The target is an IS200/IS605 family transposase from unclassified Prevotella.

Target, numbered from 1 along the chain: MSKVFALYHIVFATSRRQPSLHGIDRQSFHRVIVNIAGEKNSKVFCINSVDDHLHLLVNLSATVSLSAFMNAIKAKSSSWVKHHSNSKTFTSWCSGYYACTVSPSMMKKSIAYIESQQEHHQRMNFDNEMRRIFEKLGLEYHPDELT

Starting binder, a nanobody numbered the same way: QVQLVESGGGLVQAGGSLRLSCAASGRTISDYTMGWFRQAPGKEREIVGAINSLIGITYYADSVRGRVTISRDYAQNTVYLQMNSLKPEDTAVYYCAANGYYLIGPSYGPGFVDYWGQGTQVTVSS

Predicted complex (target, then binder):
Amino acid sequence: MSKVFALYHIVFATSRRQPSLHGIDRQSFHRVIVNIAGEKNSKVFCINSVDDHLHLLVNLSATVSLSAFMNAIKAKSSSWVKHHSNSKTFTSWCSGYYACTVSPSMMKKSIAYIESQQEHHQRMNFDNEMRRIFEKLGLEYHPDELT
Amino acid sequence: QVQLVESGGGLVQAGGSLRLSCAASGRTISDYTMGWFRQAPGKEREIVGAINSLIGITYYADSVRGRVTISRDYAQNTVYLQMNSLKPEDTAVYYCAANGYYLIGPSYGPGFVDYWGQGTQVTVSS
Repeated sequence: MSKVFALYHIVFATSRRQPSLHGIDRQSFHRVIVNIAGEKNSKVFCINSVDDHLHLLVNLSATVSLSAFMNAIKAKSSSWVKHHSNSKTFTSWCSGYYACTVSPSMMKKSIAYIESQQEHHQRMNFDNEMRRIFEKLGLEYHPDELT
Repeated sequence: QVQLVESGGGLVQAGGSLRLSCAASGRTISDYTMGWFRQAPGKEREIVGAINSLIGITYYADSVRGRVTISRDYAQNTVYLQMNSLKPEDTAVYYCAANGYYLIGPSYGPGFVDYWGQGTQVTVSS
């Protein structure tokens, strides 16, 4: 029996970063995402969202590609927001997403970061958050890839 | 289905200690994030702490941080809550909880709980 930890911190945003998740039932929205992940044999350790983007910490199934997982998450959650959430402004997610592996030793820090999103986004927009993340990783941030 | 039975509640003086137990049956605790919640009279049920039983990562609410420890015993299929330096504000019914999605931390709210125990009363006298 193989022991596999494939932990990802995933971030994706609404089309054009419109605040189109404003006013939705957050708990119901998060449950939908968590259920979709479960259908892909993947376990969500942490989820949080603000009006224009969402963060996940997930252990991705060894039998599911990240692209297949993200396609399922985006397609099914987009349908739920359009038809069941009472959002009047949601059209779609951005085509891109951020995903980075997380070591098990860094899980507590990642969870703390994800859980504090409402506090962070009172003072910081999506682009500034992503620039900080990429800077800490030593990577170039190209905003056009997440639009 | 997993069944959860709490024990170890009671009356204790402020500054004292208690250890609560949650015995699970039907399924192994390694299948769940196990949590402890509490509900004081007139208040909503709130998380005390949680442990993902597979990987051992723990979370504790700020109100109890440093005073509680969650541990597990796979052989007995049991999760424990050790509470020290108890305060009258800790008086509540304490519930064992399980979720199969591995959620931990503040995201592990009552709405994500799949299975609840019946609860055990803890009363801290001043």

Every structure and every binding outcome described here is computed by a model; none has been measured in a laboratory.

Is phenylalanine in place of Leu103 expected to increase the binder's affinity for the target? No; no real change is expected. Leu103 sits in CDR3, the longest of the nanobody's variable loops. The model can't place either version on the target with confidence, so there are no contacts to compare. What we can say is modest: exchanging one greasy side chain for a larger, aromatic one is predicted to cost nothing and gain nothing. The baseline keeps Leu103.

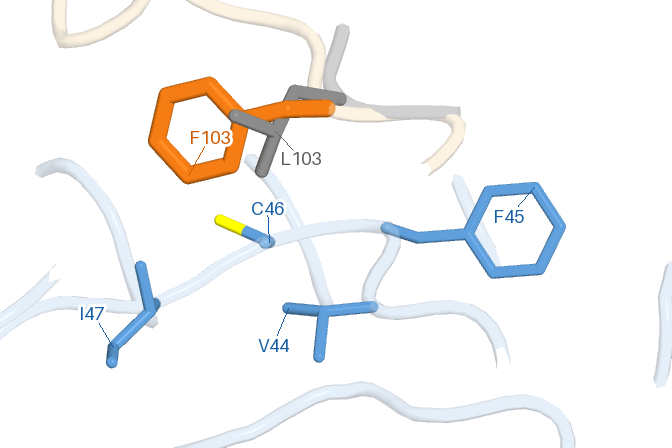
Phenylalanine (orange) in place of the binder's Leu103 (gray), with the target's Val44, Phe45, Cys46 and Ile47 in blue. These views use one predicted model apiece and draw its polar contacts as dashes; some don't hold up in repeat predictions, and the text doesn't count them.

Does a double mutant, with glycine in place of Tyr101 and tyrosine in place of Leu103, help or hurt? Neither, by the prediction: it ranks about level with the baseline. Both changes are in CDR3. In the mutant, Tyr103 pairs backbone to backbone with the target's Val44 and lies against Cys46 and Ile47, while Gly101 holds no lasting contact. Glycine has no side chain to offer, which may offset what Tyr103 finds, but the two changes can't be separated here. The baseline stays as it was.

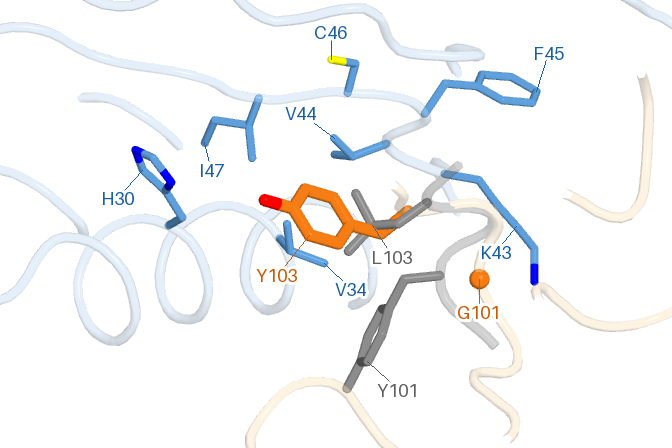
Tyrosine in place of Leu103 and glycine in place of Tyr101 on the binder, with the target's His30, Val34, Lys43, Val44, Phe45, Cys46 and Ile47.

How would you classify isoleucine in place of Leu54 for its effect on interface affinity: enhancing, neutral or detrimental? Neutral, the model predicts. Leu54 is in CDR2, a second variable loop. Neither version gives a pose worth trusting, so the contacts are silent. The two side chains are the same size and equally greasy, differing only in where they branch, and that likeness may be why the ranking hardly moves. Leu54 remains in the baseline.

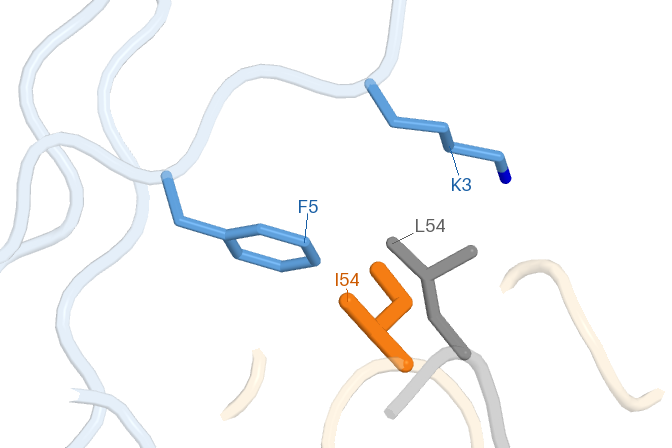
Isoleucine in place of the binder's Leu54, with the target's Lys3 and Phe5.

Would proline in place of Thr58, together with leucine in place of Tyr102, strengthen how the binder grips the target? No, predicted binding stays roughly where it was. Thr58 is in CDR2 and Tyr102 in CDR3, so this mutant alters two loops at once. Again the model commits to no arrangement before or after, and the level result has no structural explanation. Two opposing effects could also be cancelling out, which a paired mutant can't reveal. Neither change is carried forward.

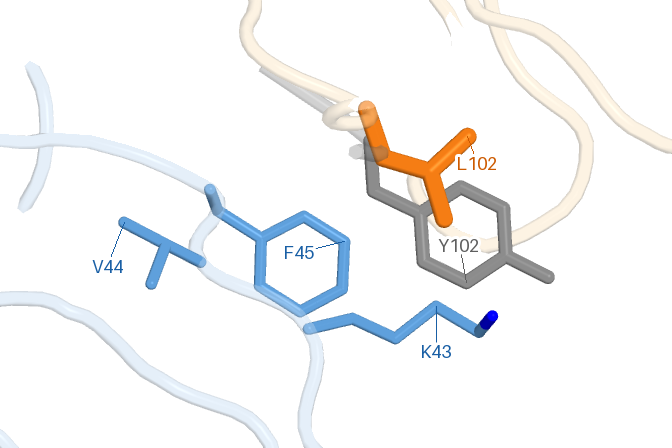
Leucine in place of the binder's Tyr102, with the target's Lys43, Val44 and Phe45.

Arginine in place of Leu103: keep or toss, binding-wise? Toss; predicted binding worsens. This is the CDR3 position where phenylalanine alone, and tyrosine alongside a second change, both left the ranking level. Arginine differs from all of those in carrying a charge, so a reasonable inference is that this spot accepts various uncharged side chains but not a positive one. With no reliable pose on either side of the comparison, that rests on chemistry rather than on seen contacts. Leu103 stays.

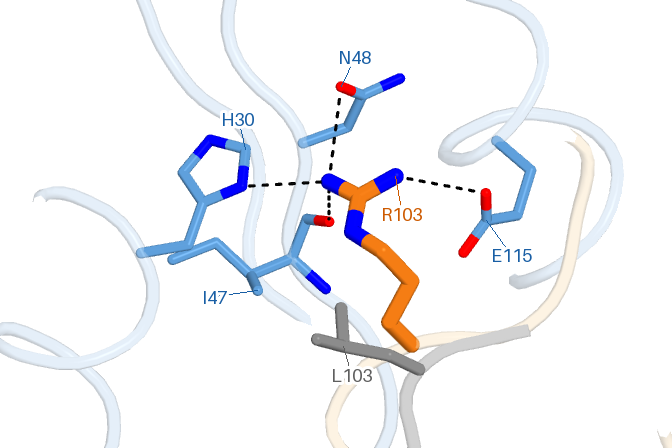
Arginine in place of the binder's Leu103, the old binder laid onto the new pose, with the target's His30, Ile47, Asn48 and Glu115.

Is a mutant with leucine in place of Ile57 and asparagine in place of Tyr101 something you'd regret ordering, binding-wise? No, it is predicted to improve binding. Now the model shows contacts at both places. In CDR2, Leu57 rests against the target's Lys108. In CDR3, Asn101 sits against Val34, and its side chain hydrogen-bonds to the backbone of Val44. Asparagine is small and polar, which plausibly suits an exposed stretch of target backbone better than a bulky ring does. How the credit divides between the two changes is not yet known. Both enter the baseline.

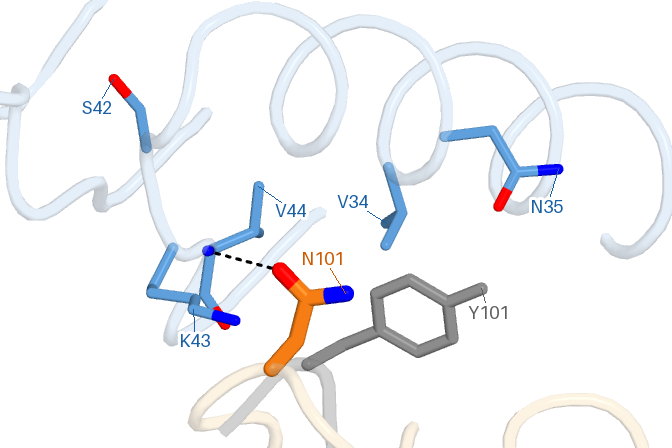
Asparagine in place of the binder's Tyr101, with the target's Val34, Asn35, Ser42, Lys43 and Val44.

Is aspartate in place of Gly100, with glutamate in place of Ile104, expected to increase affinity? No; a large decrease is expected. In the baseline, these CDR3 residues both work through their backbones: Gly100 hydrogen-bonds to the target's Lys43, and Ile104 pairs with the backbone of Phe45. In the mutant the confident pose is gone, and those contacts with it. Putting a charged glutamate where a greasy isoleucine lay beside Phe45 is a likely part of the trouble, though the pair doesn't show which change does the damage. The baseline keeps Gly100 and Ile104.

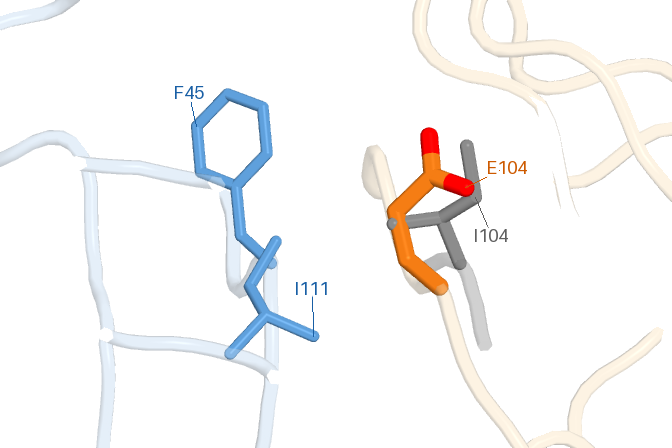
Glutamate in place of the binder's Ile104, with the target's Phe45 and Ile111.

Does isoleucine in place of Gly105 help or hurt? It hurts, according to the prediction. Gly105, also in CDR3, makes only a slight contact with the target's Glu115, so there is little to lose at the position itself. Even so, the mutant has no dependable pose. Since isoleucine is far bulkier than glycine, the inference is that this part of the loop has no room for a large side chain. Gly105 is retained.

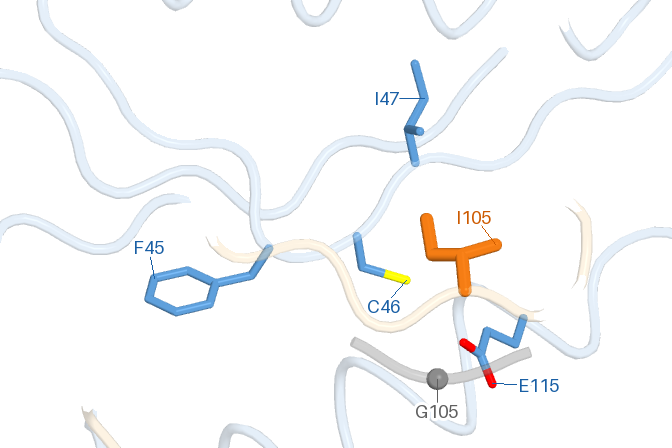
Isoleucine in place of the binder's Gly105, with the target's Phe45, Cys46, Ile47 and Glu115.

Classify arginine in place of Gly111: enhancing, neutral or detrimental for affinity? Enhancing, by the model's estimate. Gly111, toward the end of CDR3, just grazes the target's Arg31. Arg111 does much more: it forms a salt bridge with Asp25, lies along Gln27, hydrogen-bonds to Ser28, and its backbone hydrogen-bonds to Arg31. Nearby, the binder's Asp114 also gains a salt bridge with Arg31. A positive side chain reaching a negative target residue is the simplest reading of the gain. Arg111 joins the baseline.

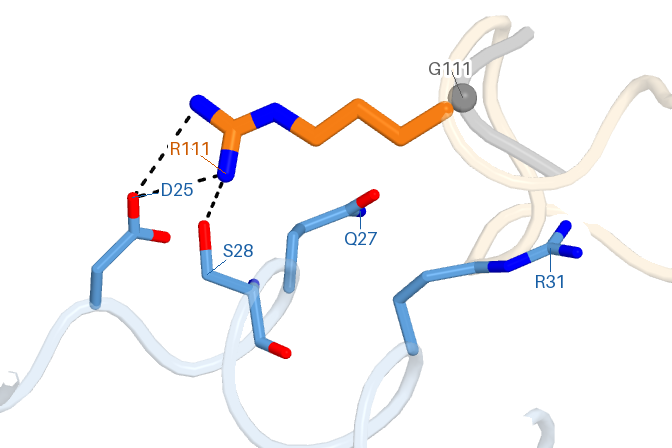
Arginine in place of the binder's Gly111, with the target's Asp25, Gln27, Ser28 and Arg31.

Would tyrosine in place of Asn101 strengthen the binder's grip? No, it is predicted to weaken it greatly. This change restores the starting residue at 101 and leaves everything else alone. The side-chain hydrogen bond from Asn101 to the backbone of Val44 disappears, and so does any confident pose. So asparagine matters at this position in its own right, at least in this baseline, probably because it is compact and polar where tyrosine is large. Asn101 stays.

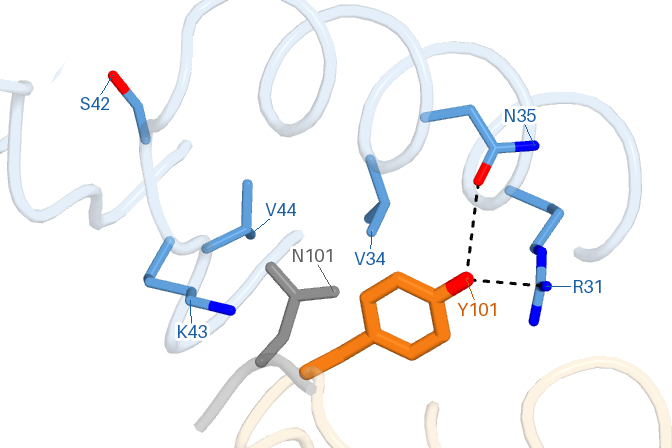
Tyrosine in place of the binder's Asn101, with the target's Arg31, Val34, Asn35, Ser42, Lys43 and Val44.

Tyrosine in place of Asn52 plus histidine in place of Tyr108: keep or toss, binding-wise? Toss; predicted binding worsens by a wide margin. Asn52, in CDR2, has only a faint contact with the target's Phe45. Tyr108, in CDR3, has more at stake, a side-chain hydrogen bond to the backbone of Ile47. Neither contact survives in a pose the model trusts. Losing the Tyr108 bond may contribute, as may the extra bulk at 52, but the pair leaves that open. Asn52 and Tyr108 remain.

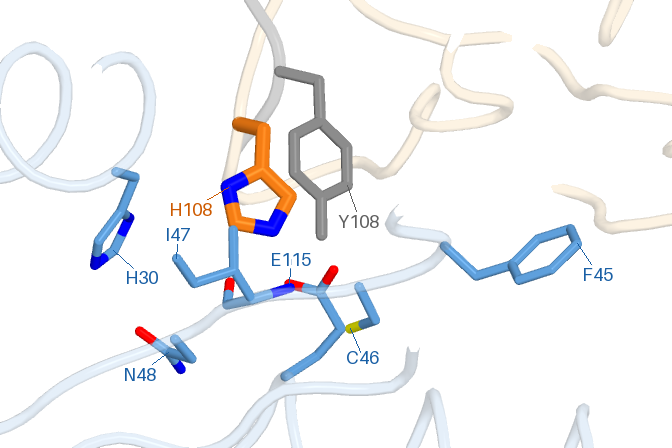
Histidine in place of the binder's Tyr108, with the target's His30, Phe45, Cys46, Ile47, Asn48 and Glu115.

Is leucine in place of Phe112 something you'd regret ordering, binding-wise? No, it is predicted to improve binding by a large step. Oddly, residue 112 itself does the same things before and after: it lies against the target's His30 and Arg31, and its backbone hydrogen-bonds to Arg31. The gains are elsewhere in CDR3, where the side chain of Ser107 now hydrogen-bonds to the backbone of Ile47 and the backbone of Gly109 to Gln27. Perhaps the smaller leucine lets the loop settle closer, though the contacts don't prove it. Leu112 goes into the baseline.

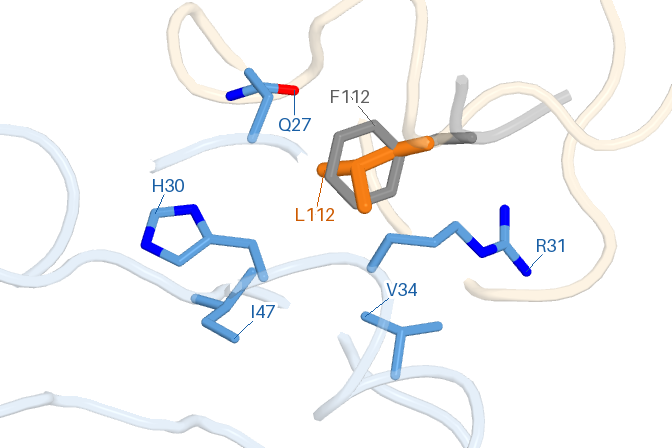
Leucine in place of the binder's Phe112, with the target's Gln27, His30, Arg31, Val34 and Ile47.

Is methionine in place of both Ile55 and Gly100 expected to increase affinity? Yes, an increase is expected. In CDR2, Ile55 touches only the target's Met107, whereas Met55 covers Phe45, Pro104 and Met107. In CDR3, Met100 keeps the backbone hydrogen bond to Lys43 that Gly100 had. Leu112 also gains contact with Val34, while Ser107 and Gly109 each lose a backbone hydrogen bond to Gln27. Methionine's long, greasy side chain plausibly suits the patch facing residue 55, but the changes came together, so the credit is shared. Both are carried forward.

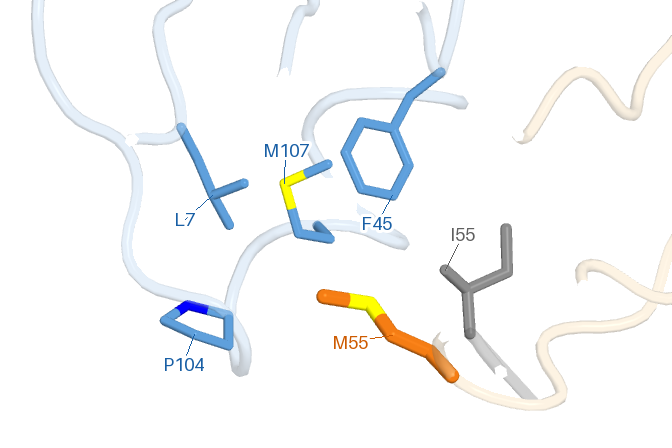
Methionine in place of the binder's Ile55, with the target's Leu7, Phe45, Pro104 and Met107.

Does threonine in place of Met55, with phenylalanine in place of Leu112, help or hurt? It hurts, and the predicted loss is large. Thr55 keeps Met107 but lets go of Phe45 and Pro104. Phe112 still meets His30 and Arg31 but no longer Val34. Around them, Asn101 loses its packing on Val44, Pro106 its contact with Glu115, and Ser107 its bond to the backbone of Ile47. Two gains, Leu103 against Val34 and a Tyr108 hydrogen bond to the backbone of Ile47, don't make up for it. Threonine is probably too short to cover what methionine covers, though the two changes share the blame. Met55 and Leu112 stay.

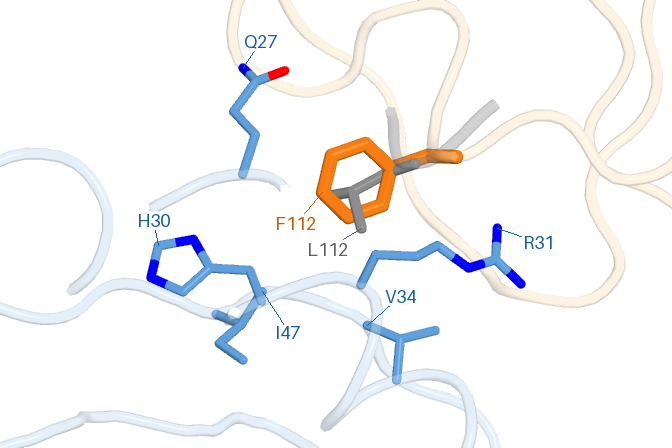
Phenylalanine in place of the binder's Leu112, with the target's Gln27, His30, Arg31, Val34 and Ile47.

Classify leucine in place of Pro106 with glutamate in place of Asp114: enhancing, neutral or detrimental? Detrimental, and strongly so in the prediction. In the baseline, Pro106 sits against the target's Glu115 and Asp114 holds a salt bridge with Arg31, both from CDR3. The mutant has no confident pose. Glutamate keeps the negative charge, so charge alone can't explain the fall; its extra length, or the loss of proline's rigidity, might. Pro106 and Asp114 are kept.

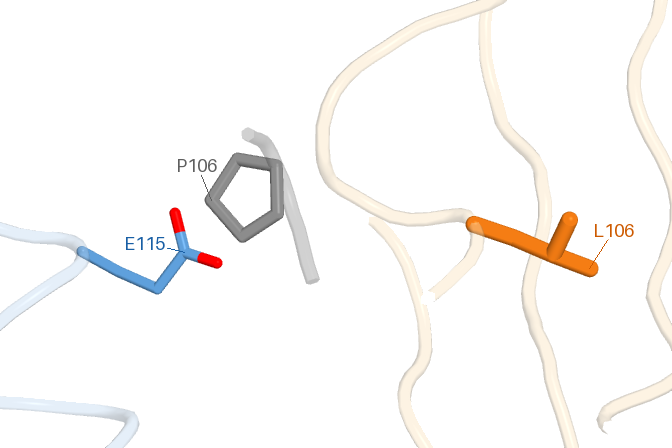
Leucine in place of the binder's Pro106, the mutant laid onto the earlier design's pose, with the target's Glu115.

Would glutamate in place of Leu54, with alanine in place of Leu112, strengthen the grip? No, it is predicted to weaken it severely. Glu54 gains a salt bridge with the target's Lys3 and still touches Phe5, but gives up Phe45. Ala112 keeps its backbone hydrogen bond to Arg31 yet loses His30, Arg31 and Val34 as packing partners, and Asn101 comes away from Val44. The likely lesson is that one new salt bridge doesn't repay so much lost greasy contact, though the pair can't say which change costs more. Neither is adopted.

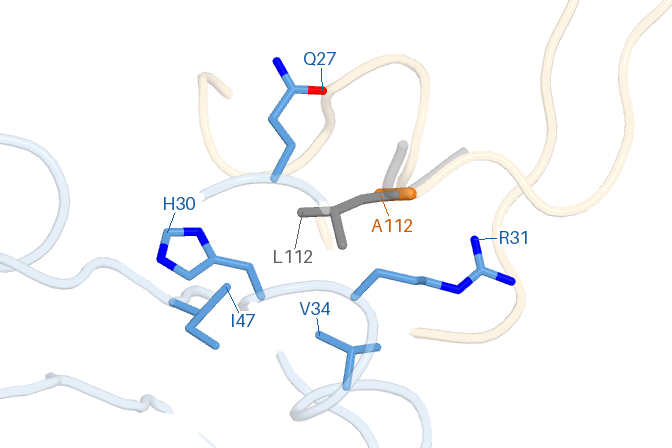
Alanine in place of the binder's Leu112, with the target's Gln27, His30, Arg31, Val34 and Ile47.

The best design overall is therefore the baseline that carries Met55, Leu57, Met100, Asn101, Arg111 and Leu112, predicted to bind far better than the starting nanobody.

Final binder: QVQLVESGGGLVQAGGSLRLSCAASGRTISDYTMGWFRQAPGKEREIVGAINSLMGLTYYADSVRGRVTISRDYAQNTVYLQMNSLKPEDTAVYYCAANMNYLIGPSYGPRLVDYWGQGTQVTVSS

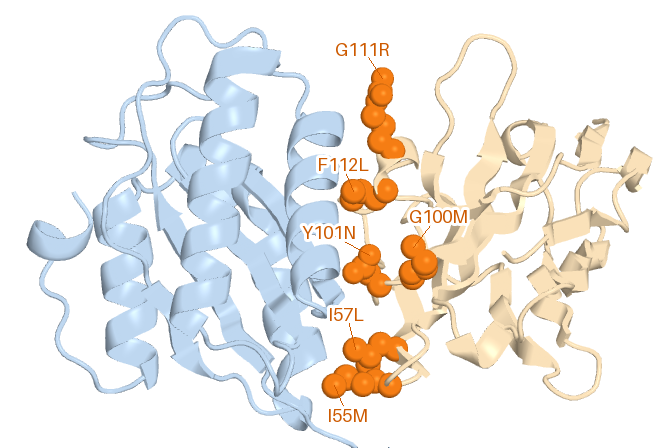
The whole final complex, target pale blue and binder pale orange, with the side chains that differ from the start as orange spheres.

What, then, does this target want from a binder? The predictions favor a CDR3 that does most of the work, with CDR2 covering a greasy patch beside it. The best-supported choices are the ones tested alone. Position 101 wants a small polar side chain, asparagine, to bond with the backbone of Val44; tyrosine there is costly. Position 111 wants a positive one, arginine, to meet Asp25. Position 112 wants leucine rather than phenylalanine, and alanine looks too small, though it was tried only with another change.

Other preferences are less certain because changes came in pairs. Position 55 seems to favor long, greasy methionine against Phe45, Pro104 and Met107. Leucine at 54 and 57 fits the final interface, with isoleucine equally acceptable at 54 in the early baseline. Pro106, Tyr108 and Asp114 are best left alone until each is tested singly. At 100, the useful contact comes from the backbone, and methionine is compatible with it.

As for what to avoid, the predictions speak against arginine at 103 and bulk at 105, and they advise caution with acidic side chains at 54, 100 and 104. New charge pays when it finds an opposite partner without giving up greasy contact, as at 111.